The target is a bacterial ferredoxin, with the sequence: MPHVVTEKCIKCKYTECVESCPVSCFHEGQNMVVIDPDTCIDCGVCETTCPIGACVADSDPQAAAFADLNREYAAKWPSISSKKAPFDDADAWKDVPNKAKDHFSPEPGEGA

The starting binder is a nanobody, numbered sequentially along its chain: QVQLQESGGGLVQAGGSLRLSCAASAADFSGYFMGWYRQAPGKERAAAAAAYEGKPVIAADSVKGRFTISRDNAKNTVYLQMNSLKPEDTAVYYCAAFDVETKSPRYWGQGTQVTVSS

This is the structural model for those sequences.
């Protein structure tokens, strides 16, 4: 059962999870990252390394709401395997509610 | 088949050190992700440290600088050196492994209790 990136990642993109993933299952959008569920090995390291708790196990109540988003956009967005700097204002956005509704961007990131 | 056995747990005073060992019974250990996970009372099991292809990762910020993971491939053993222990490190510590290439089922040890008294 793969891990899932929730809306907490939107406008933050700390990417600690990217650097720590042993299988490089992350794909980059303009303002978040997502997990390819078919590549993920469910090791849970990303859940612990994310400073804001954006990556969750599939048993977490939040996971069902974002599983389809992760699968859809992992297929569309480029792979990312190297940590990048978070957005300058990431700390201001980490606890903002309803980011998937109000702030999600379908546009791809640069990847790499 | 991978069989994992943890050792090295116990009771220690705050500020002390412990070294956990996880011996793996695998014919080819080099293709395995190995990690240390801990489960504190009332909490879910969470990654503490991991090693894959010689790249150590300290997963929990609360243990960065205090915990070190290492492997001895000749002995099929992964170690967790835990220094400057705090009461919040009290947990059952589990070793886990799985073959990254095949994504084989996760293998878990039986766990070793670490208790840090104040």
């Amino acid at each position: 059962m793969p891990h899932v990136v929730t809306e907490k990642c939107i406008k933050c993109k700390y990417t600690e999870c990217v650097e720590s993933c042993p299988v490089s299952c992350f794909h980059e959008g303009q303002n978040m990252v997502v997990i390819d569920p078919d590549t993920c090995i469910d090791c849970g390291v990303c859940e612990t390394t994310c400073p804001i708790g954006a990556c969750v196990a599939d048993s977490d109540p939040q996971a069902a709401a974002f599983a389809d988003l992760n699968r859809e956009y992992a297929a569309k967005w480029p792979s990312i395997s190297s940590k990048k700097a978070p957005f300058d204002d990431a700390d201001a956005w980490k606890d903002v509610p309803n980011k998937a509704k109000d702030h999600f961007s379908p546009e791809p990131g640069e990847g790499a | 088949q991978v069989q994992l056995q943890e050792s090295g747990g116990g009771l220690v005073q705050a500020g002390g050190s412990l070294r956990l060992s996880c011996a793996a019974s695998a014919a080819d250990f080099s293709g395995y992700f190995m990690g240390w996970y801990r489960q504190a009372p009332g909490k879910e099991r969470a990654a503490a440290a991991a090693a894959y292809e010689g790249k150590p990762v300290i997963a929990a910020d609360s243990v960065k600088g205090r915990f070190t993971i290492s492997r001895d491939n000749a002995k099929n053993t992964v170690y967790l050196q835990m220094n400057s222990l705090k009461p919040e490190d009290t947990a059952v510590y589990y070793c886990a492994a799985f073959d990254v290439e095949t994504k084989s089922p996760r293998y878990w040890g039986q766990g070793t209790q670490v208790t840090v008294s104040s």

All structures and binding effects described here come from computational prediction rather than measurement.

## Mutant 1: V57I+K103R

If we introduce V57I+K103R, we see tighter predicted binding than with the starting design, our initial reference. In CDR2, the larger isoleucine packs against target P22, whereas valine touched S20. In CDR3, K103 lay against target T39 and I41, while arginine hydrogen-bonds to the backbone of C40, a role that suits its guanidinium group. Either change could explain the gain, which comes although binder R106 loses its salt bridge to target D42. Both mutations are carried forward in the new reference.

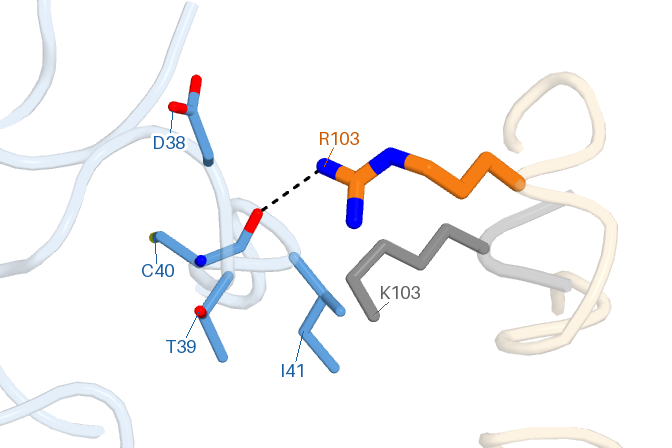
K103R near target D38, T39, C40 and I41, with the old side chain in gray, the new one in orange and target residues in blue. Each close-up shows one of several predicted models, with close polar atoms joined by dashes; a bond that most other predictions lack is treated as absent in the text.

## Mutant 2: F33H+A50S+V100Y

For F33H+A50S+V100Y, predicted affinity falls sharply, and no reliable complex emerges. In the reference, F33 of CDR1 rests on target P22, I41 and C43, A50 of CDR2 grazes V45, and V100 of CDR3 meets I41. Adding polarity or bulk at these largely nonpolar contacts may disrupt packing, but the mutations cannot be judged separately. The reference stands.

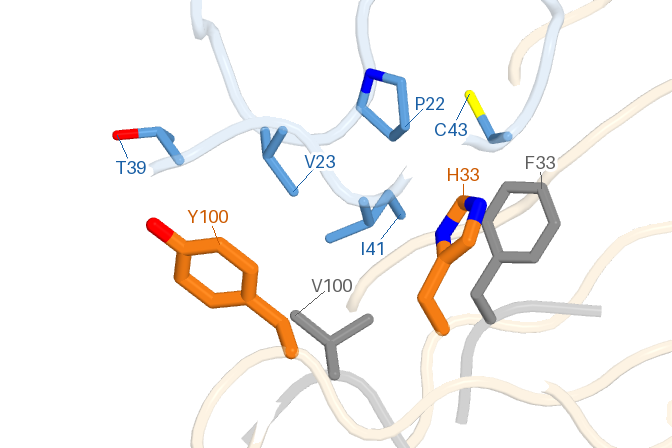
F33H and V100Y, with target P22, V23, T39, I41 and C43.

## Mutant 3: I57Y+F98M

I57Y+F98M on the binder leaves predicted binding level with the reference. Tyrosine keeps the contact with target P22 and extends to S20, while methionine in CDR3 packs on I41 as phenylalanine did. Binder A59 gains hydrogen bonding to target T49, and R106 shifts a backbone bond from I41 to C43. Both mutated positions seem to tolerate another large side chain that preserves packing, but neither change is kept.

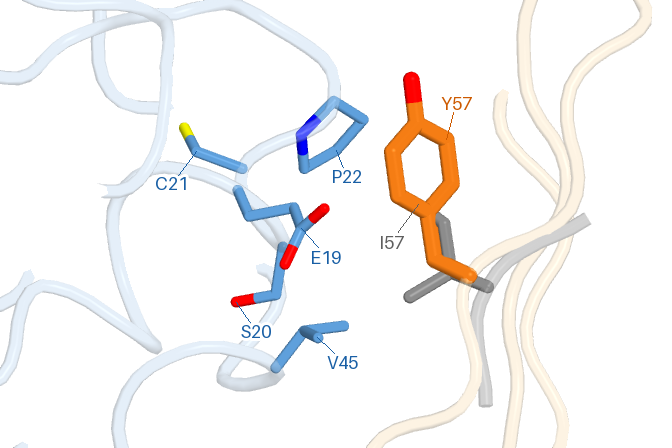
I57Y beside target E19, S20, C21, P22 and V45.

## Mutant 4: E53R+P105L

When E53R+P105L is applied, the association with the target is predicted to strengthen. Neither position 53 in CDR2 nor 105 in CDR3 touches the target consistently, before or after. Elsewhere, binder F33 reaches target V45, F98 moves from I41 to C43, and R103 bonds to the backbone of P37. The effect is presumably indirect: a more positive charge may suit this acidic target, or removing proline may let CDR3 settle differently. This mutant becomes the reference.

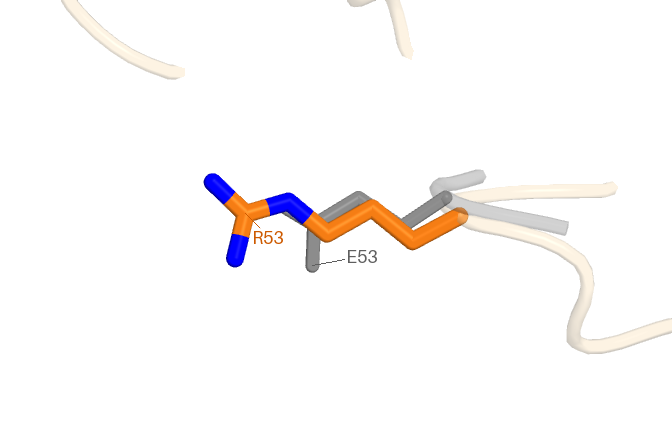
E53R, with no target residue close enough to be drawn.

## Mutant 5: D28N+F33Y

The interaction made by D28N+F33Y is predicted to lose strength against the reference. Position 28 in CDR1 has no stable target contact as either residue. Y33 retains target P22, I41 and C43 but gives up V45. Binder F98 returns from C43 to I41, and R103 loses its contacts with P37 and D38. These shifts could account for the decline, though neither mutation is isolated, and both are dropped.

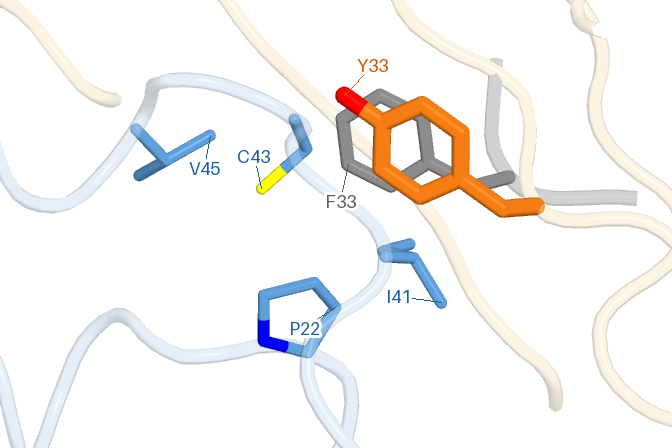
F33Y among target P22, I41, C43 and V45.

## Mutant 6: F33Y+R106D

If we introduce F33Y+R106D, we see much looser predicted binding, with no dependable docking arrangement. In the reference, R106 of CDR3 hydrogen-bonds to the backbone of target I41 and D42 and lies against D42. An aspartate side chain is shorter, cannot donate such bonds and may repel D42. That is a plausible cause, although the ring at binder position 33 changes too. The reference is retained.

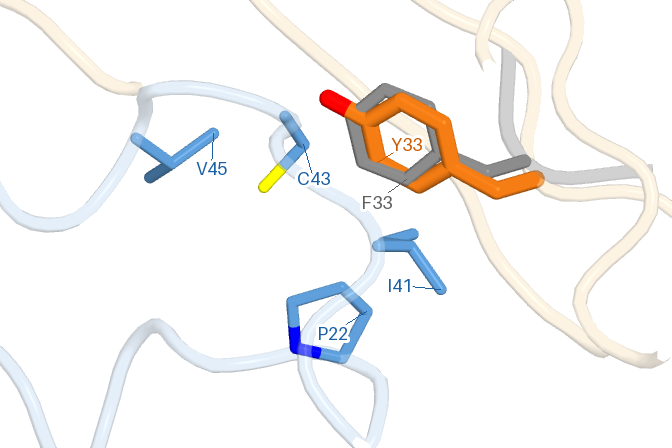
F33Y shown with target P22, I41, C43 and V45.

## Mutant 7: F33Y+P56L+R106D

For F33Y+P56L+R106D, predicted affinity is down from the reference. Y33 again lacks target V45, D106 makes no lasting contact, and binder R103 leaves I41. Position 56 in CDR2 stays off the target, but neighbouring K55 gains a hydrogen bond to the backbone of target C21. Since only P56L distinguishes this mutant from the preceding one, it appears to soften the loss. The combination is not carried forward.

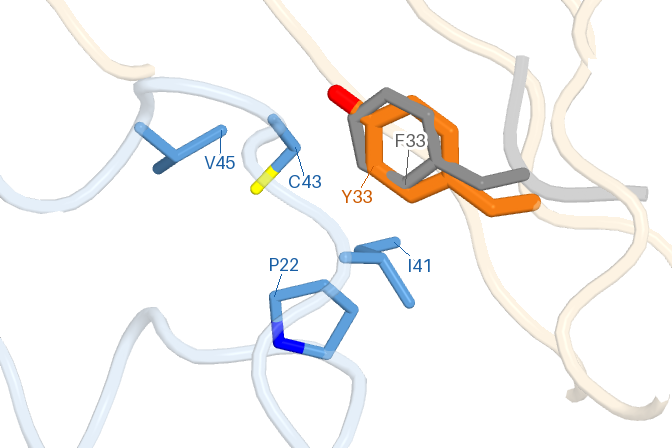
F33Y and the surrounding target residues P22, I41, C43 and V45.

## Mutant 8: D28N+R106D

D28N+R106D on the binder puts predicted binding far below the reference. N28 remains away from the target, and D106 abandons target I41 and D42. Binder R103 also loses its backbone bonds to P37 and C40, and I57 leaves P22, although V100 picks up V23. Because F33 is intact here, suspicion falls more firmly on the aspartate. Neither mutation is kept.

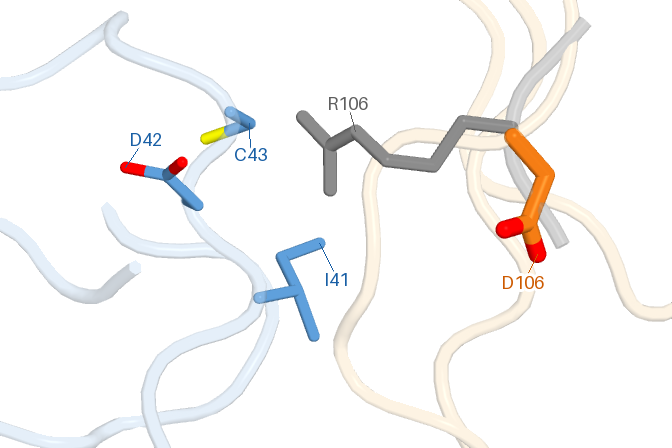
R106D near target I41, D42 and C43.

## Mutant 9: F33Y+I57V

When F33Y+I57V is applied, the association is predicted to weaken greatly, and the binder cannot be placed with confidence. In the reference, F33 and I57 both touch target P22, and I57 also covers S20. Shortening one while adding a hydroxyl to the other may unsettle this shared patch. Each substitute has appeared in a modelled complex before, so the combination may be at fault. The reference is unchanged.

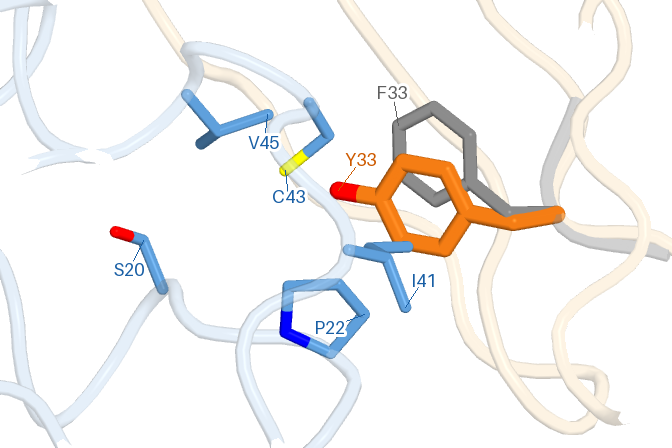
F33Y, with the mutant laid onto the earlier design's pose, beside target S20, P22, I41, C43 and V45.

## Mutant 10: I58T+R106Q

The interaction made by I58T+R106Q is predicted to be much weaker than that of the reference. Position 58 in CDR2 only brushes target T49 as either residue, whereas Q106 loses the arginine's hold on I41 and D42. Binder I57, V100 and R103 also lose contacts, despite gains at target T39 and T49. Glutamine is neutral, which suggests that charge repulsion is not the only hazard of replacing R106. Both mutations are discarded.

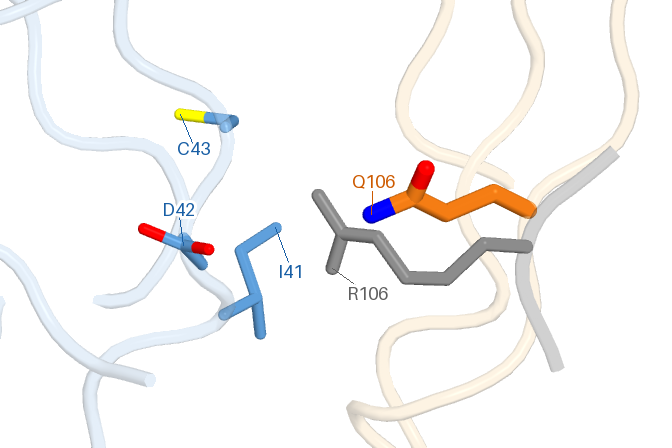
R106Q alongside target I41, D42 and C43.

## Mutant 11: D28N+F33Y+P56L

If we introduce D28N+F33Y+P56L, we see tighter predicted binding. N28 and L56 make no steady target contact, and Y33 keeps target P22, I41 and C43 without V45. The CDR3 shifts of mutant 5 recur, but binder Y52 now reaches target V23, and K55 bonds to the backbone of C21.

Only P56L separates this design from mutant 5, so it makes the difference in this background. The K55 bond also appeared with P56L in mutant 7, suggesting that removing proline lets CDR2 fit the target better. All three mutations enter the new reference.

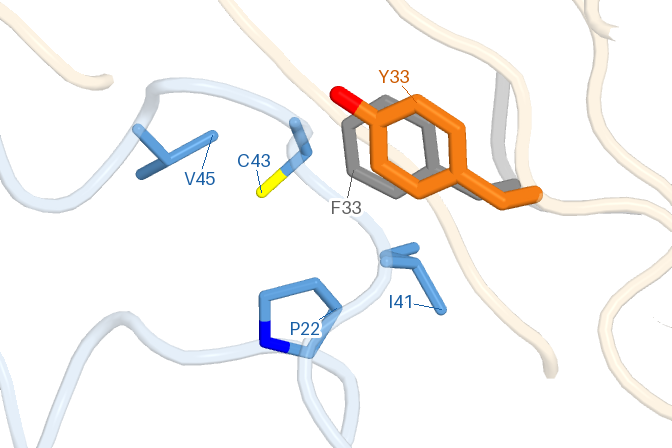
F33Y facing target P22, I41, C43 and V45.

## Mutant 12: R103Y+R106F

For R103Y+R106F, predicted affinity is essentially flat. Y103 keeps the backbone bond to target C40, drops that to T39 and packs against C40 and I41. F106 exchanges a backbone bond to I41 for packing across I41, D42 and C43, while binder V100 leaves I41. Aromatic packing seems able to offset the lost polar contacts, so neither arginine is indispensable. The reference stays.

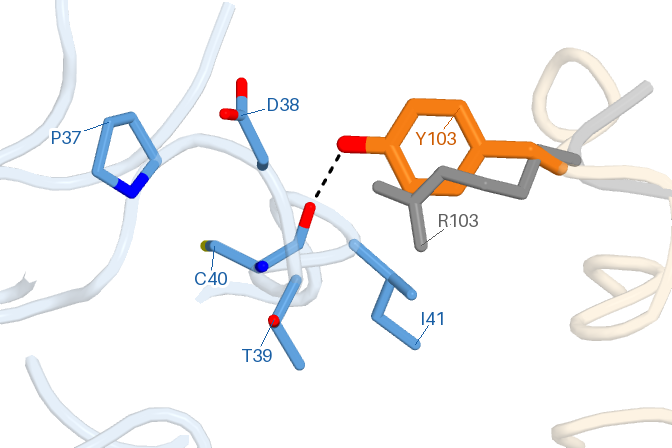
R103Y beside target P37, D38, T39, C40 and I41.

## Mutant 13: Y33E+F98S

Y33E+F98S on the binder sends predicted binding far below the reference, leaving no credible pose. The mutations remove both the ring covering target P22, I41 and C43 and another ring resting on I41. A charged glutamate and a small serine are probably poor partners for this nonpolar surface, although their separate costs are unknown. Neither is adopted.

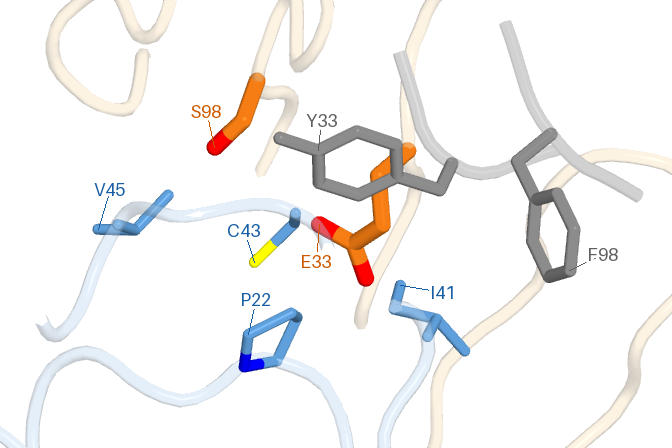
Y33E and F98S, with target P22, I41, C43 and V45.

## Mutant 14: K55N+I57L+R106N

When K55N+I57L+R106N is applied, the association is predicted to weaken markedly. N55 loses the lysine's bond to target C21 and its packing on P22, L57 retains S20 but not P22, and N106 loses the bond to I41. Binder Y52 and V100 also shed contacts, and gains by Y33, F98 and R103 do not compensate. The asparagines may simply be too short, but no single mutation can be blamed. The reference holds.

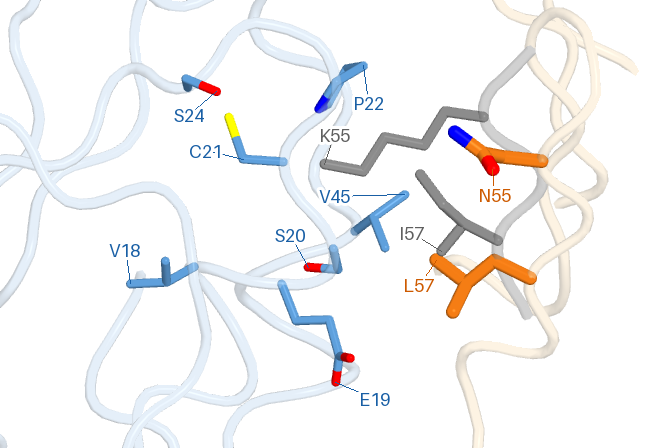
I57L and K55N near target E19, S20, C21 and P22.

## Mutant 15: F98W+R106G

The interaction made by F98W+R106G is predicted to keep the strength of the reference. G106 has no stable target contact, but W98 hydrogen-bonds to the backbone of target I41 and packs on I41 and C43. Tryptophan, with its indole NH, may thus take over the arginine's role. Elsewhere, binder Y33 trades I41 for S20 and V45, V100 gains P22, Y52 loses V23, and K55 loses its bond to C21. The mutations are not retained.

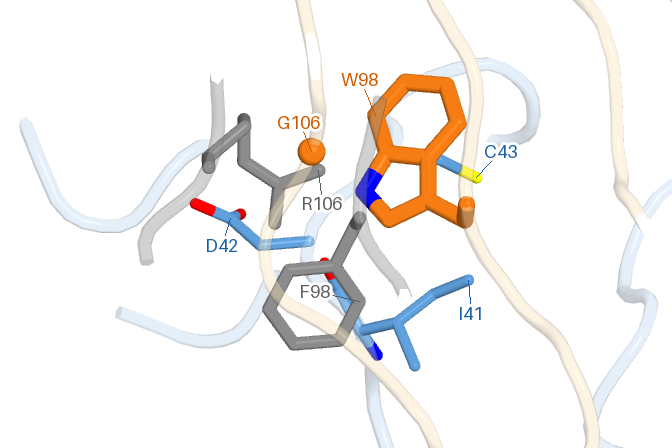
F98W and R106G beside target I41, D42 and C43.

## Mutant 16: Y52F+R106D

If we introduce Y52F+R106D, we see far looser predicted binding. Without its hydroxyl, the CDR2 ring at 52 keeps target P22 but loses V23, and D106 forfeits the backbone bond to I41. Every mutant containing R106D fares worse than its reference, making the aspartate the likelier cause, though Y52F may contribute. The reference is kept.

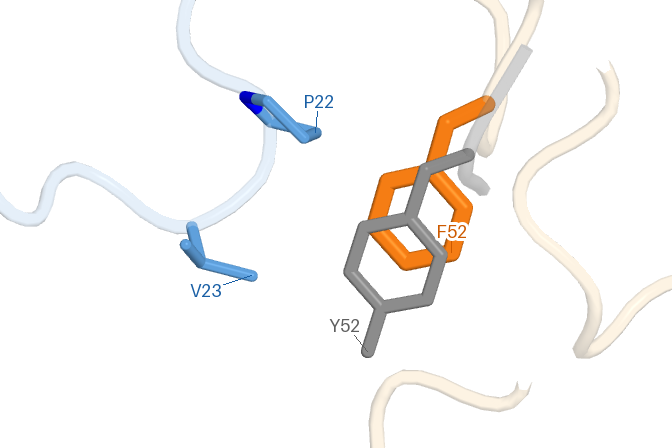
Y52F beside target P22 and V23.

## What the predictions favor

The best design overall is mutant 11, which carries D28N+F33Y+E53R+P56L+V57I+K103R+P105L. Its interface is modelled with confidence, and it is predicted to bind far better than the starting nanobody.

Its sequence is: QVQLQESGGGLVQAGGSLRLSCAASAANFSGYYMGWYRQAPGKERAAAAAAYRGKLIIAADSVKGRFTISRDNAKNTVYLQMNSLKPEDTAVYYCAAFDVETRSLRYWGQGTQVTVSS

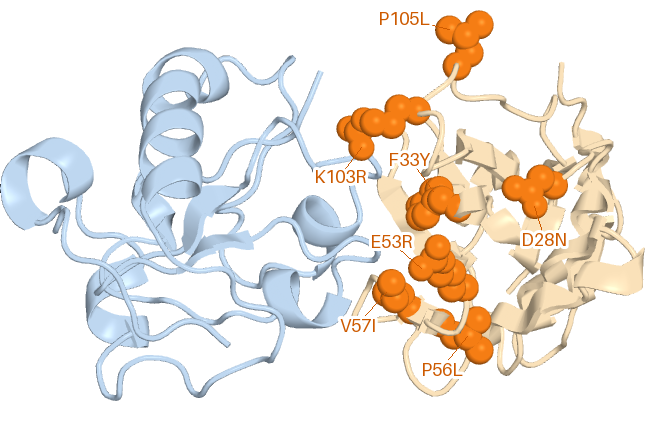
The whole final complex, with the target in pale blue, the binder in pale orange and the side chains that differ from the start as orange spheres.

The predictions favor a binder that covers target P22, I41 and C43 with large, mostly nonpolar side chains. This means phenylalanine or tyrosine at binder position 33 and a bulky residue at 98, where methionine and tryptophan appear in mutants that match their references. V100 adds packing on I41, while Y52, K55 and I57 gather around P22. Binder Y37, A47 and A59, which are never mutated, contact target C43, V45 and T48.

Around this core, the models favor long hydrogen-bond donors that reach the target backbone: K55 to C21, R103 to T39 and C40, and R106 to I41. Aromatic residues at 103 and 106 can substitute together, without a predicted gain. Positions off the interface also matter, since replacing P56 helps in both backgrounds where it is isolated, and E53R+P105L helps as a pair.

The predictions disfavor combinations that put polar or charged residues in place of the rings at 33 and 98, or that strip CDR2 packing from target P22. Above all, they argue against aspartate at binder position 106, near target D42, and against giving up that arginine unless another side chain takes over its hold on the I41 loop.